# Substitutions in a nanobody against a MarR-family regulator

One small alanine, near the end of a target helix, lay against all three binding loops of the starting nanobody. The target was a DNA-binding MarR-family transcriptional regulator from Prosthecobacter, possibly a single domain of it. Nothing was assayed, and every structure and effect on binding described here was computed.

Target sequence: MNLQIEIIRILREAVGHPLLLSVLRAQVDVRVRPRPLKAVVDDALSNLSAKGYIIESPNELDDADPYYQLDEKGEAFAAKQRL

Starting nanobody: EVQLQASGGGFVQPGGSLRLSCAASGYTYGRYRMGWFRQAPGKEREFVSAIILSVRPTTYYADSVKGRFTISRDNSKNTVYLQMNSLRAEDTATYYCAPVYVDDDEVVPSGYNYWGQGTQVTVSS

Modelled complex:
């Protein structure tokens, strides 16, 4: 399934800048067809986070909209796959 | 290099409670999945508990501590806590915090340079 790869691609394209979760969701909604259900996106985010591909960090202005960026395994995967 | 500072250890009687804290310095503000490990003299380091940031935060516990220990996180302070209740003599150990990830349903530490000195917990009459 290309959803996890697309999440990694979106975060790679941010060039080391963390993205708000709201921004990441919007990018997925634009790029992925058919549009994935929110629960499917949430499963992918949780799996990628647990496995060390992405990491969440706090947004001091809004607890409900944290930041995401690639973590060590995500950076290595993106480089290997030339994303 | 990332440094993790575990604190809050001490001496406590069986049945007592302690709360450990893990604070990060340097580049670790909010970036790590965090876990607790412990090591008693002459024993191997063992997993205690972990919390993983995600849209659905997940907590993990070793069987030996389930129901007695609670891991939590304060994102505004970049701090992870381990609330230890109903302490027993076998909980006596040096406690360490470290970043973690999940590999084949097992919580494993990330990197080898994050351990710090730990905090001593001693449970004795």
């Amino acid at each position: 399934m290309n959803l996890q790869i697309e999440i990694i691609r979106i975060l790679r394209e941010a060039v080391g800048h963390p993205l708000l979760l709201s921004v990441l969701r919007a990018q997925v909604d634009v790029r992925v067809r058919p549009r994935p259900l929110k629960a499917v996106v949430d499963d992918a985010l949780s799996n990628l986070s647990a496995k060390g591909y992405i990491i969440e960090s706090p947004n001091e202005l809004d607890d409900a909209d944290p930041y995401y960026q690639l973590d060590e395994k995500g950076e290595a995967f993106a480089a290997k796959q030339r994303l | 290099e990332v440094q993790l500072q575990a604190s809050g250890g001490g001496f406590v009687q069986p049945g007592g409670s302690l709360r450990l804290s893990c604070a990060a310095s340097g580049y670790t503000y909010g970036r790590y999945r965090m876990g607790w490990f412990r090591q008693a003299p002459g024993k191997e380091r063992e997993f205690v508990s972990a919390i993983i940031l995600s849209v659905r935060p997940t907590t993990y516990y070793a069987d030996s501590v389930k129901g007695r220990f609670t891991i939590s996180r304060d994102n505004s302070k970049n701090t992870v806590y381990l609330q230890m209740n109903s302490l027993r003599a076998e909980d006596t150990a040096t406690y360490y915090c470290a970043p973690v990830y999940v590999d084949d349903d097992e919580v494993v530490p990330s990197g080898y340079n994050y351990w710090g000195q730990g905090t001593q917990v001693t449970v004795s009459s």

Numbering runs sequentially along each chain and follows no antibody scheme. The alanine was target Ala50, touched by binder Arg33 in CDR1, Ile52 in CDR2 and Val102 in CDR3. Each mutant was compared with the parent sequence, meaning the best design up to that point.

## Arg33→Met

The Arg33→Met mutant was predicted to bind the target less well than the parent sequence. Binder Arg33 had formed a salt bridge with target Asp71 and hydrogen bonds to the backbone of Ser49 and Ile54. Methionine offers neither the charge nor the hydrogen-bond donors, which probably explains why the mutant could not be placed reliably.

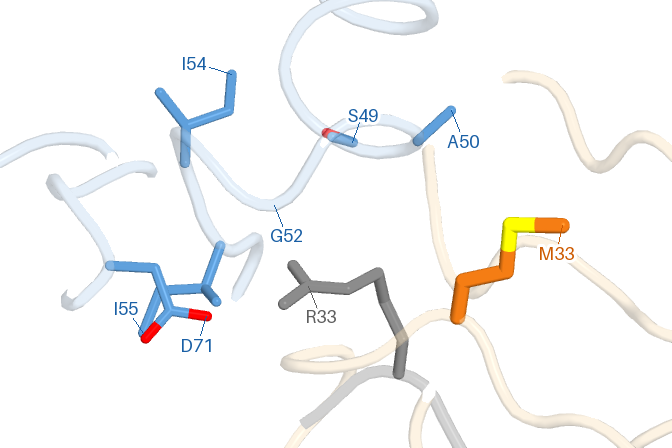
Arg33→Met near target Ser49, Ala50, Ile54 and Asp71, with the old side chain gray, the new one orange and target residues blue. Only one of the repeated predictions is pictured each time, with dashes for its possible hydrogen bonds; only those that persist from model to model count as bonds in the text.

## Tyr32→Gly and Asp103→Glu

Together, Tyr32→Gly in CDR1 and Asp103→Glu in CDR3 were expected to raise affinity. Neither original residue had made steady contact, nor did Glu103, but Gly32 formed a main-chain hydrogen bond with target Glu56. Binder Ser54 lost its hydrogen bond to target Ser46. Glycine may have let the loop approach the target strand, although the two substitutions were not separated. This mutant became the parent sequence.

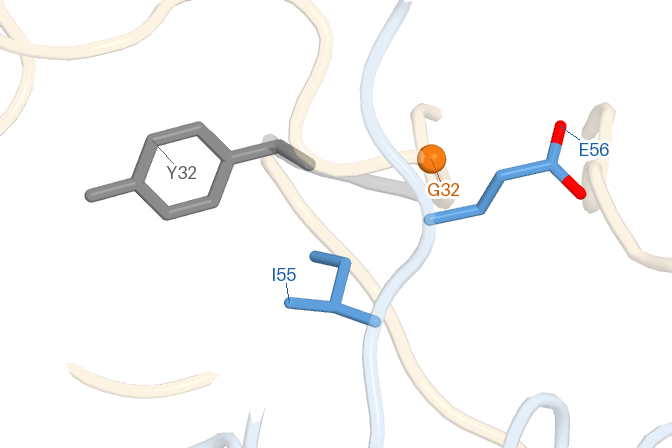
Tyr32→Gly near target Ile55 and Glu56, with the old binder laid onto the new pose.

## Leu53→Gly

Between the parent sequence and the Leu53→Gly mutant, the predictions favored the parent by a wide margin. Leu53 had only grazed target Ser49 and Glu56, yet no dependable complex emerged without it. Such light contacts do not explain the loss; the leucine may have supported the shape of CDR2.

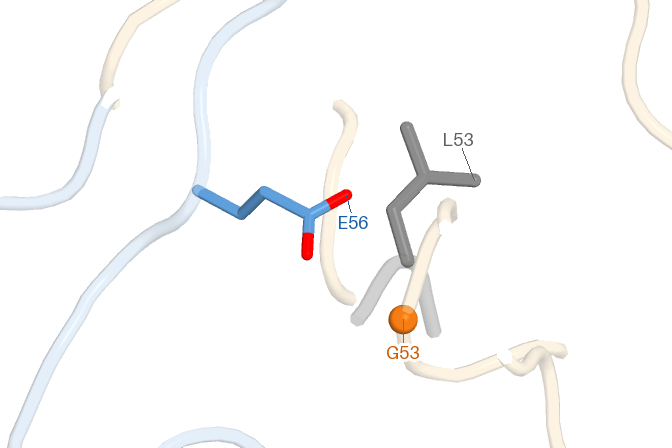
Leu53→Gly beside target Glu56.

## Arg31→Asn and Ser54→Arg

Introduced into the parent sequence, Arg31→Asn in CDR1 and Ser54→Arg in CDR2 produced a large loss in predicted binding. Arg31 had rested on target Ile55 and paired with Asp71, while Ser54 had lightly touched Ser46, Ser49, Glu56 and Tyr68. Either the missing charge at 31 or the added bulk at 54 could have left the pose unresolved.

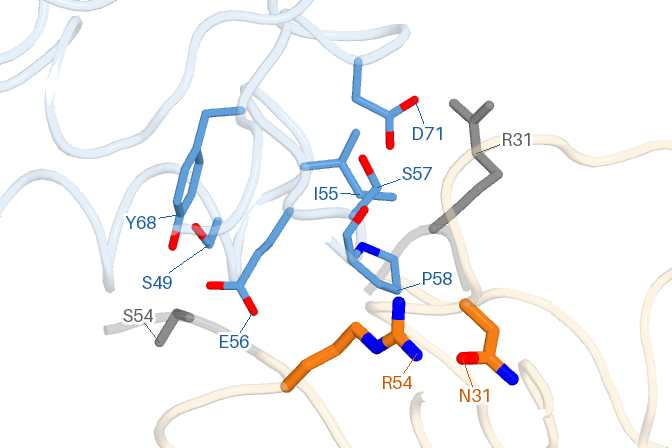
Arg31→Asn and Ser54→Arg near target Ser49, Ile55, Glu56, Tyr68 and Asp71, laid onto the earlier pose.

## Gly30→Leu, Arg33→His and Tyr101→Gln

When Gly30→Leu, Arg33→His and Tyr101→Gln were introduced, modelled binding weakened sharply, and no credible pose remained. Gly30 in CDR1 had only skimmed target Glu56 and Ser57, whereas Tyr101 in CDR3 had lain against Lys51 and Lys73. Histidine is shorter than arginine and mostly uncharged, so disruption of the Arg33 network was a plausible, though unisolated, cause.

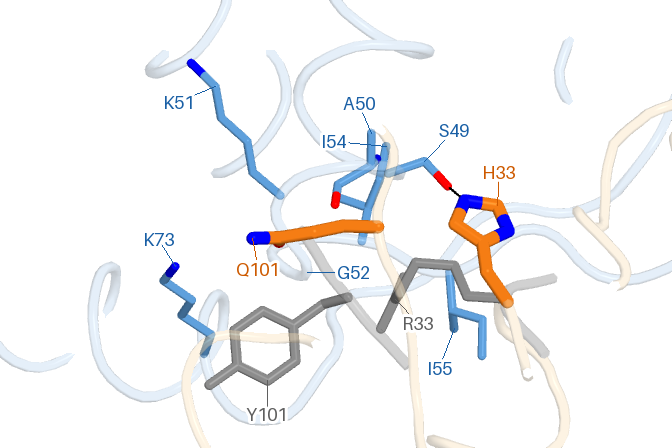
Arg33→His and Tyr101→Gln near target Ser49, Ala50, Lys51, Ile54 and Lys73.

## Val55→Lys and Arg56→Ser

After Val55→Lys and Arg56→Ser in CDR2, the binder showed a steep fall in predicted affinity. Val55 had nestled against target Leu21, Asp42 and Leu45, and Arg56 had formed a salt bridge with Asp43. The pair put a charge beside two leucines and removed one from an acidic patch, and either change might have cost the binder its defined position.

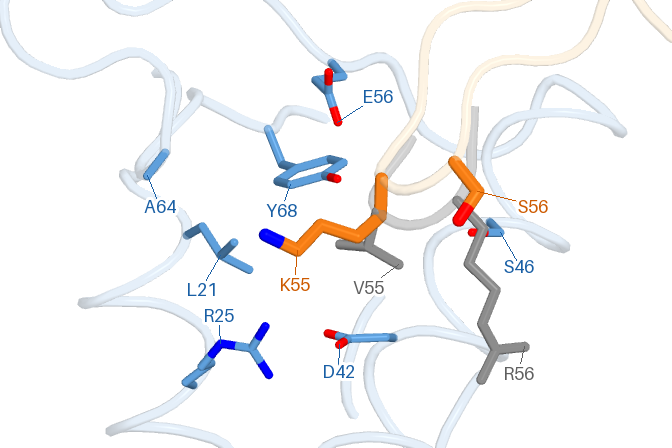
Val55→Lys and Arg56→Ser near target Leu21, Arg25, Asp42 and Tyr68.

## Ser54→Asn and Val102→Ala

The mutant carrying Ser54→Asn and Val102→Ala was computed to be a far poorer binder, with no trustworthy pose. Ser54 had made only glancing contacts, but Val102 had both covered target Ala50 and joined it in a main-chain hydrogen bond. Alanine may have been too small to support that contact, although asparagine could also have contributed.

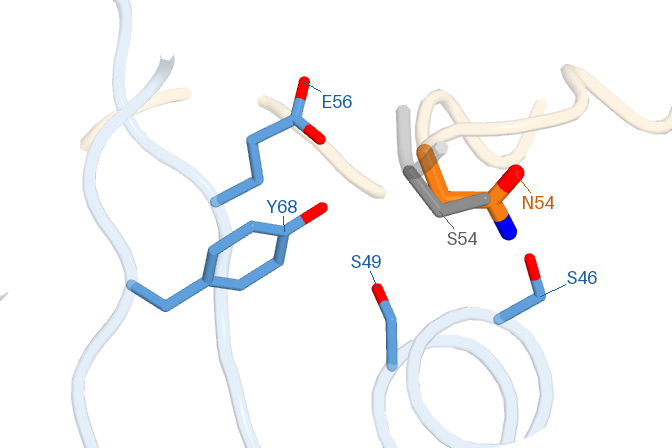
Ser54→Asn near target Ser46, Ser49, Glu56 and Tyr68.

## Val55→Met

Val55→Met was expected to lower affinity. Methionine still met target Leu21, Asp42 and Leu45, but the hydrogen bond from its backbone to Tyr68 disappeared. New contacts from binder Ser54 and Arg56 to target Ser46 did not compensate. The longer side chain may have displaced the loop, suggesting that hydrophobicity alone was insufficient here.

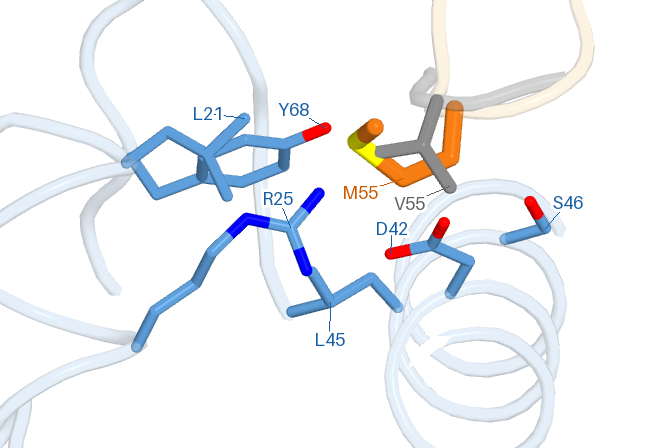
Val55→Met among target Leu21, Asp42, Leu45, Ser46 and Tyr68.

## Arg33→Ile, Ser54→Thr and Val102→Gly

With Arg33→Ile, Ser54→Thr and Val102→Gly combined, the parent sequence was much the better predicted binder. The mutant had no convincing pose. It lacked both the polar head of Arg33 and the side chain of Val102, two likely supports around target Ala50. The effect of threonine at the lightly engaged position 54 could not be distinguished.

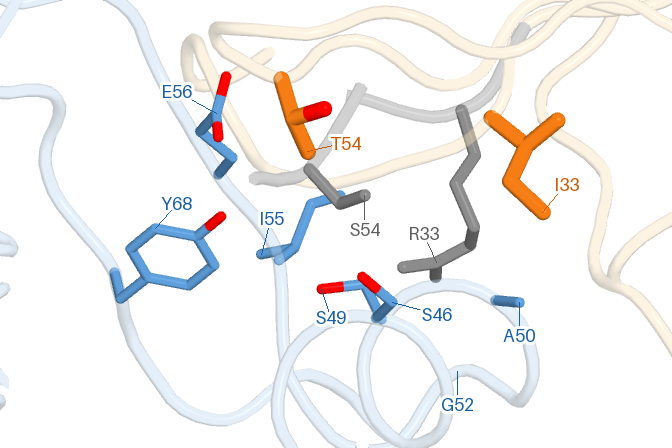
Arg33→Ile and Ser54→Thr near target Ser46, Ser49, Ala50 and Glu56, laid onto the earlier pose.

## Tyr101→Trp

Tyr101→Trp produced a gain in predicted binding. Tyrosine had contacted target Lys51 and Lys73; tryptophan kept both and added Gly52 and Glu72. Its broader ring probably covered more of the nonpolar stems of these charged side chains. Binder Glu103 also gained a salt bridge with target Lys73, and binder Asn75 reached target Pro58. This mutant became the parent sequence.

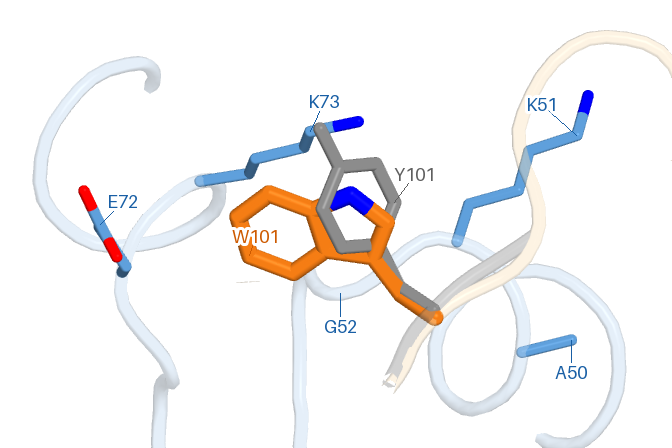
Tyr101→Trp against target Lys51, Gly52, Glu72 and Lys73.

## Gly30→Lys

When Gly30→Lys was introduced, modelled binding stayed about the same. Glycine had scarcely touched target Ile55, whereas lysine lay against it and paired with Asp71. Binder Ser54 also regained its hydrogen bond to target Ser46. The new interactions brought no evident benefit, perhaps because ordering a flexible lysine carries a cost, and the substitution was not adopted.

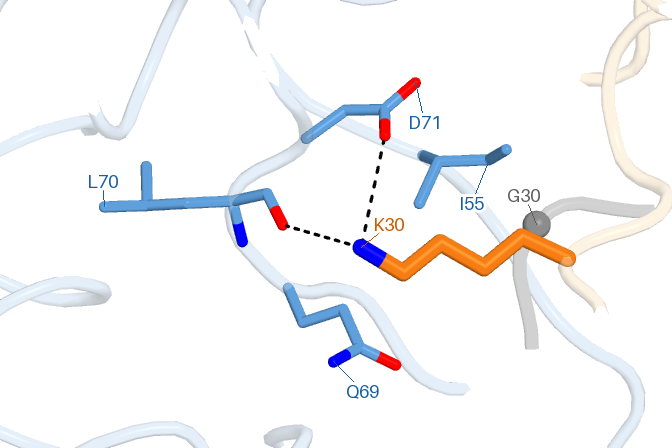
Gly30→Lys near target Ile55, Gln69 and Asp71.

## Gly30→Val

After Gly30→Val, predicted affinity remained on a par with the parent sequence, which was retained. The faint contact with target Ile55 gave way to no persistent contact. Tolerance of both valine and lysine suggested that position 30 was only loosely constrained.

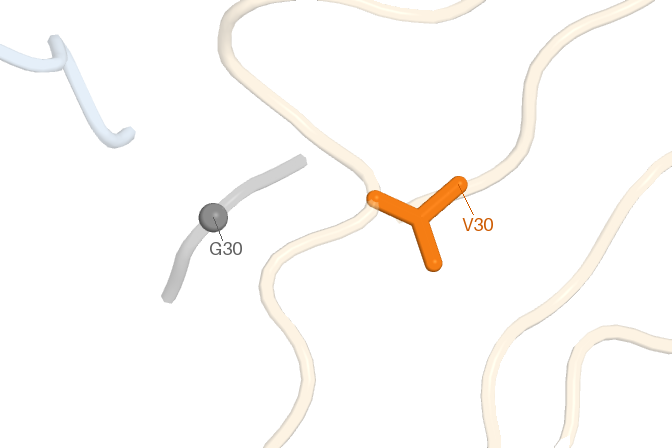
Gly30→Val, with the old binder laid onto the new pose and no target residue close enough to draw.

## Tyr29→Leu

The Tyr29→Leu mutant was predicted to bind about as well as the parent sequence and was not carried forward. This CDR1 tyrosine had merely brushed target Gln69, and leucine made no lasting contact, so the ring apparently contributed little.

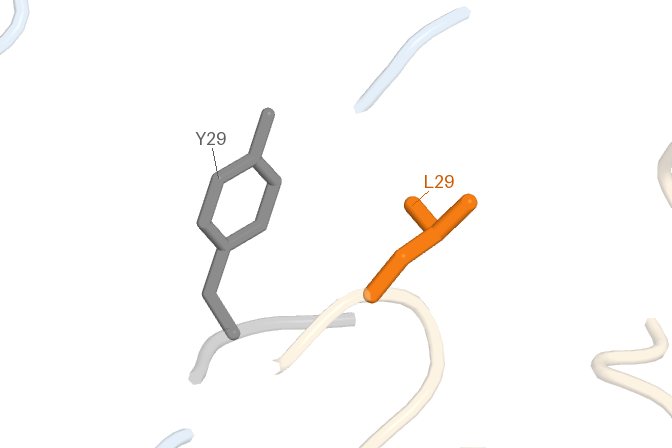
Tyr29→Leu, with the old binder laid onto the new pose and no target residue near enough to show.

## Tyr29→Ser, Ser54→His and Val102→Leu

Tyr29→Ser, Ser54→His and Val102→Leu were together expected to reduce affinity. Ser29 gave up the marginal contact with target Gln69, His54 packed and hydrogen-bonded against Ser46, and Leu102 preserved both interactions with Ala50. Binder Arg56, however, no longer rested on target Asp42. Histidine may have shifted CDR2, but the contacts did not clearly account for the decline.

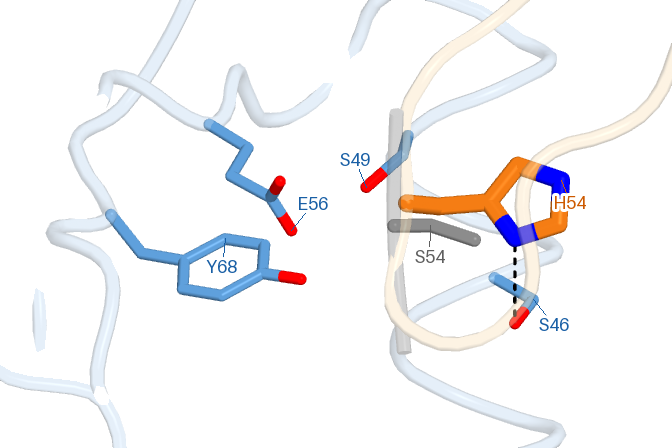
Ser54→His near target Ser46, Ser49, Glu56 and Tyr68.

## Arg33→Tyr, Leu53→Phe and Val55→Ile

Set against the Arg33→Tyr, Leu53→Phe and Val55→Ile mutant, the parent sequence was by far the stronger predicted binder. No reliable complex was obtained. Tyrosine could not reproduce the salt bridge to target Asp71, while the larger CDR2 residues may have crowded Glu56 or the patch around Leu21 and Leu45.

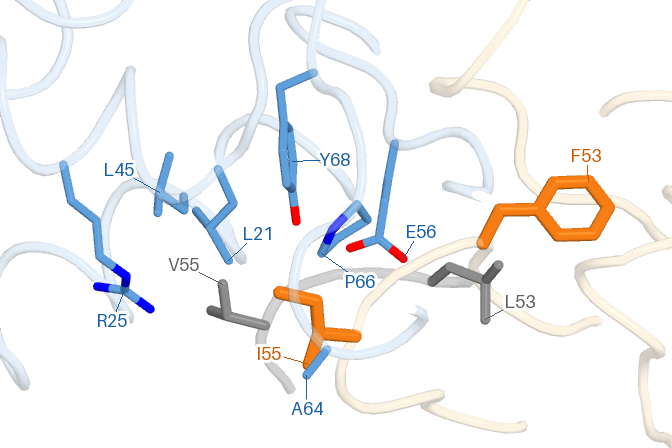
Val55→Ile and Leu53→Phe near target Leu21, Leu45, Glu56 and Tyr68, laid onto the earlier pose.

## Leu53→Lys, Trp101→Asp and Ser110→Tyr

Leu53→Lys, Trp101→Asp and Ser110→Tyr produced a large loss in computed binding and left the pose uncertain. Leu53 had been at the edge of target Ser49 and Glu56, and Ser110 in CDR3 had made no steady contact. Aspartate might seem suited to target Lys51 and Lys73, but it could not supply the broad surface of tryptophan. That loss, or the loss of Leu53, may have been responsible.

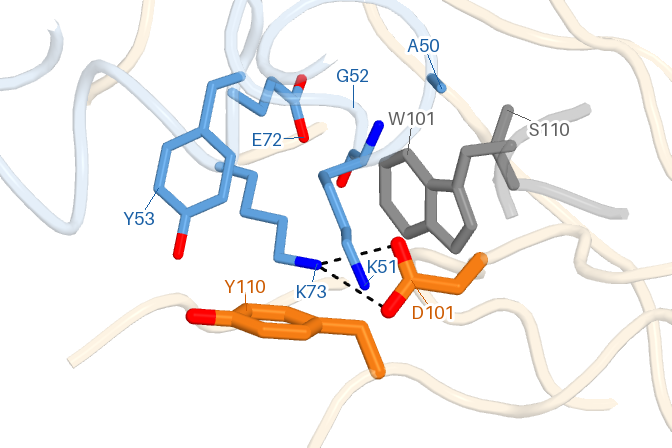
Trp101→Asp and Ser110→Tyr near target Lys51, Gly52, Glu72 and Lys73.

## Gly32→Leu and Arg33→Asn

When Gly32→Leu and Arg33→Asn were introduced, predicted binding weakened greatly, without a well-defined complex. Leucine added bulk where glycine had lightly touched target Ile55 and Glu56. Asparagine can donate hydrogen bonds, but it is neutral and was probably too short to link target Ser49, Ile54 and Asp71 as arginine had.

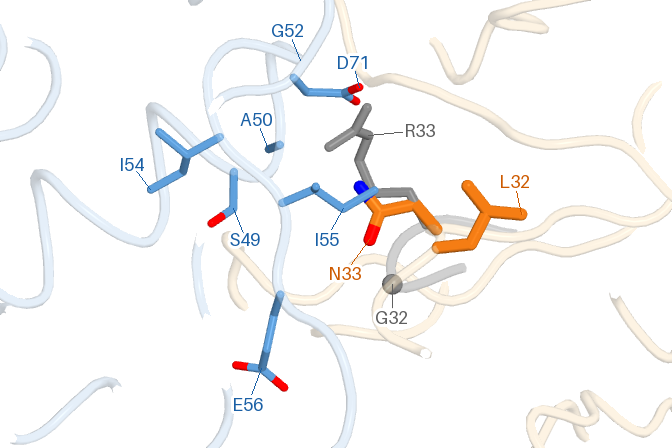
Gly32→Leu and Arg33→Asn near target Ser49, Ile54, Glu56 and Asp71, laid onto the earlier pose.

## Gly30→Lys, Arg31→Ile and Val102→Ile

After Gly30→Lys, Arg31→Ile and Val102→Ile, the binder showed a gain in predicted affinity. Lys30 formed salt bridges with target Asp71 and Glu72. Arg31 had by then only grazed Ile55, and Ile31 made no steady contact, while Ile102 kept both interactions with Ala50. In the binder framework, Arg73 replaced Asn75 against target Pro58. Because Gly30→Lys alone had changed little, the gain presumably required at least one isoleucine. All three substitutions were kept.

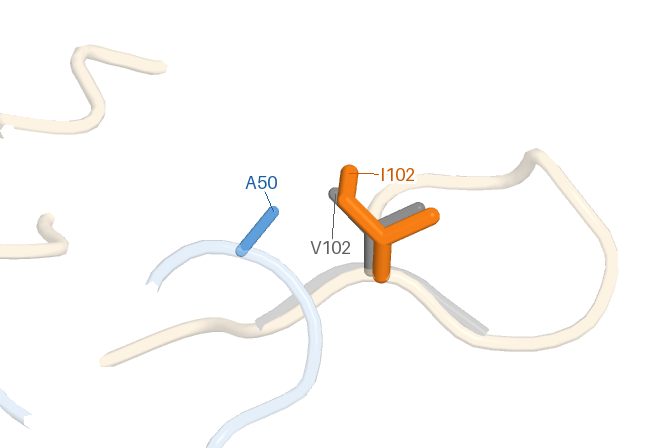
Val102→Ile against target Ala50.

## The final design and the preferences of the site

The best design overall carried Gly30→Lys, Arg31→Ile, Tyr32→Gly, Tyr101→Trp, Val102→Ile and Asp103→Glu. It was predicted to bind far better than the starting nanobody, although its interface was modelled with only moderate confidence.

Final sequence: EVQLQASGGGFVQPGGSLRLSCAASGYTYKIGRMGWFRQAPGKEREFVSAIILSVRPTTYYADSVKGRFTISRDNSKNTVYLQMNSLRAEDTATYYCAPVWIEDDEVVPSGYNYWGQGTQVTVSS

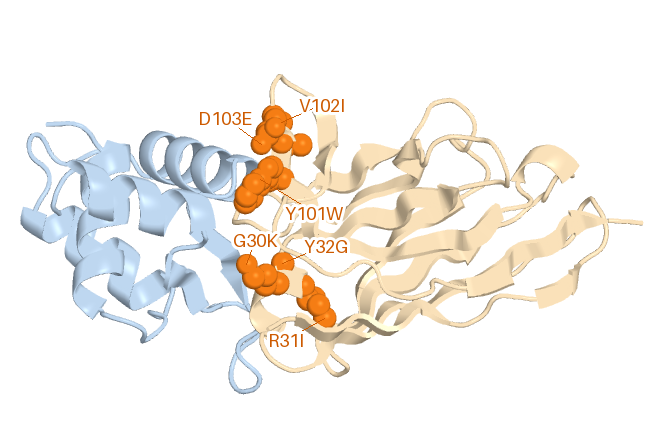
The final complex, with the target pale blue, the binder pale orange and side chains that differ from the start shown as orange spheres.

The predictions favored arginine at binder position 33, bridging target Asp71 and the backbone of Ser49 and Ile54. Around target Ala50 they favored branched hydrophobic residues, namely Ile52 and valine or isoleucine at 102. Position 101 was best served by tryptophan spread across target Lys51, Gly52, Glu72 and Lys73, the only single substitution to improve predicted binding.

In CDR2, the models preferred Leu53 and a compact Val55 against target Leu21 and Leu45. A small Ser54 and a positive Arg56 facing target Asp43 also appeared suitable, although these were changed only in combinations. Binder Lys30, Gly32 and Glu103 likewise entered alongside other substitutions, and positions 29 and 30 tolerated some variation.

The predictions argued against replacing Arg33, removing the side chain of Leu53 or lengthening Val55 and, less certainly, against shrinking the residues at 101 and 102.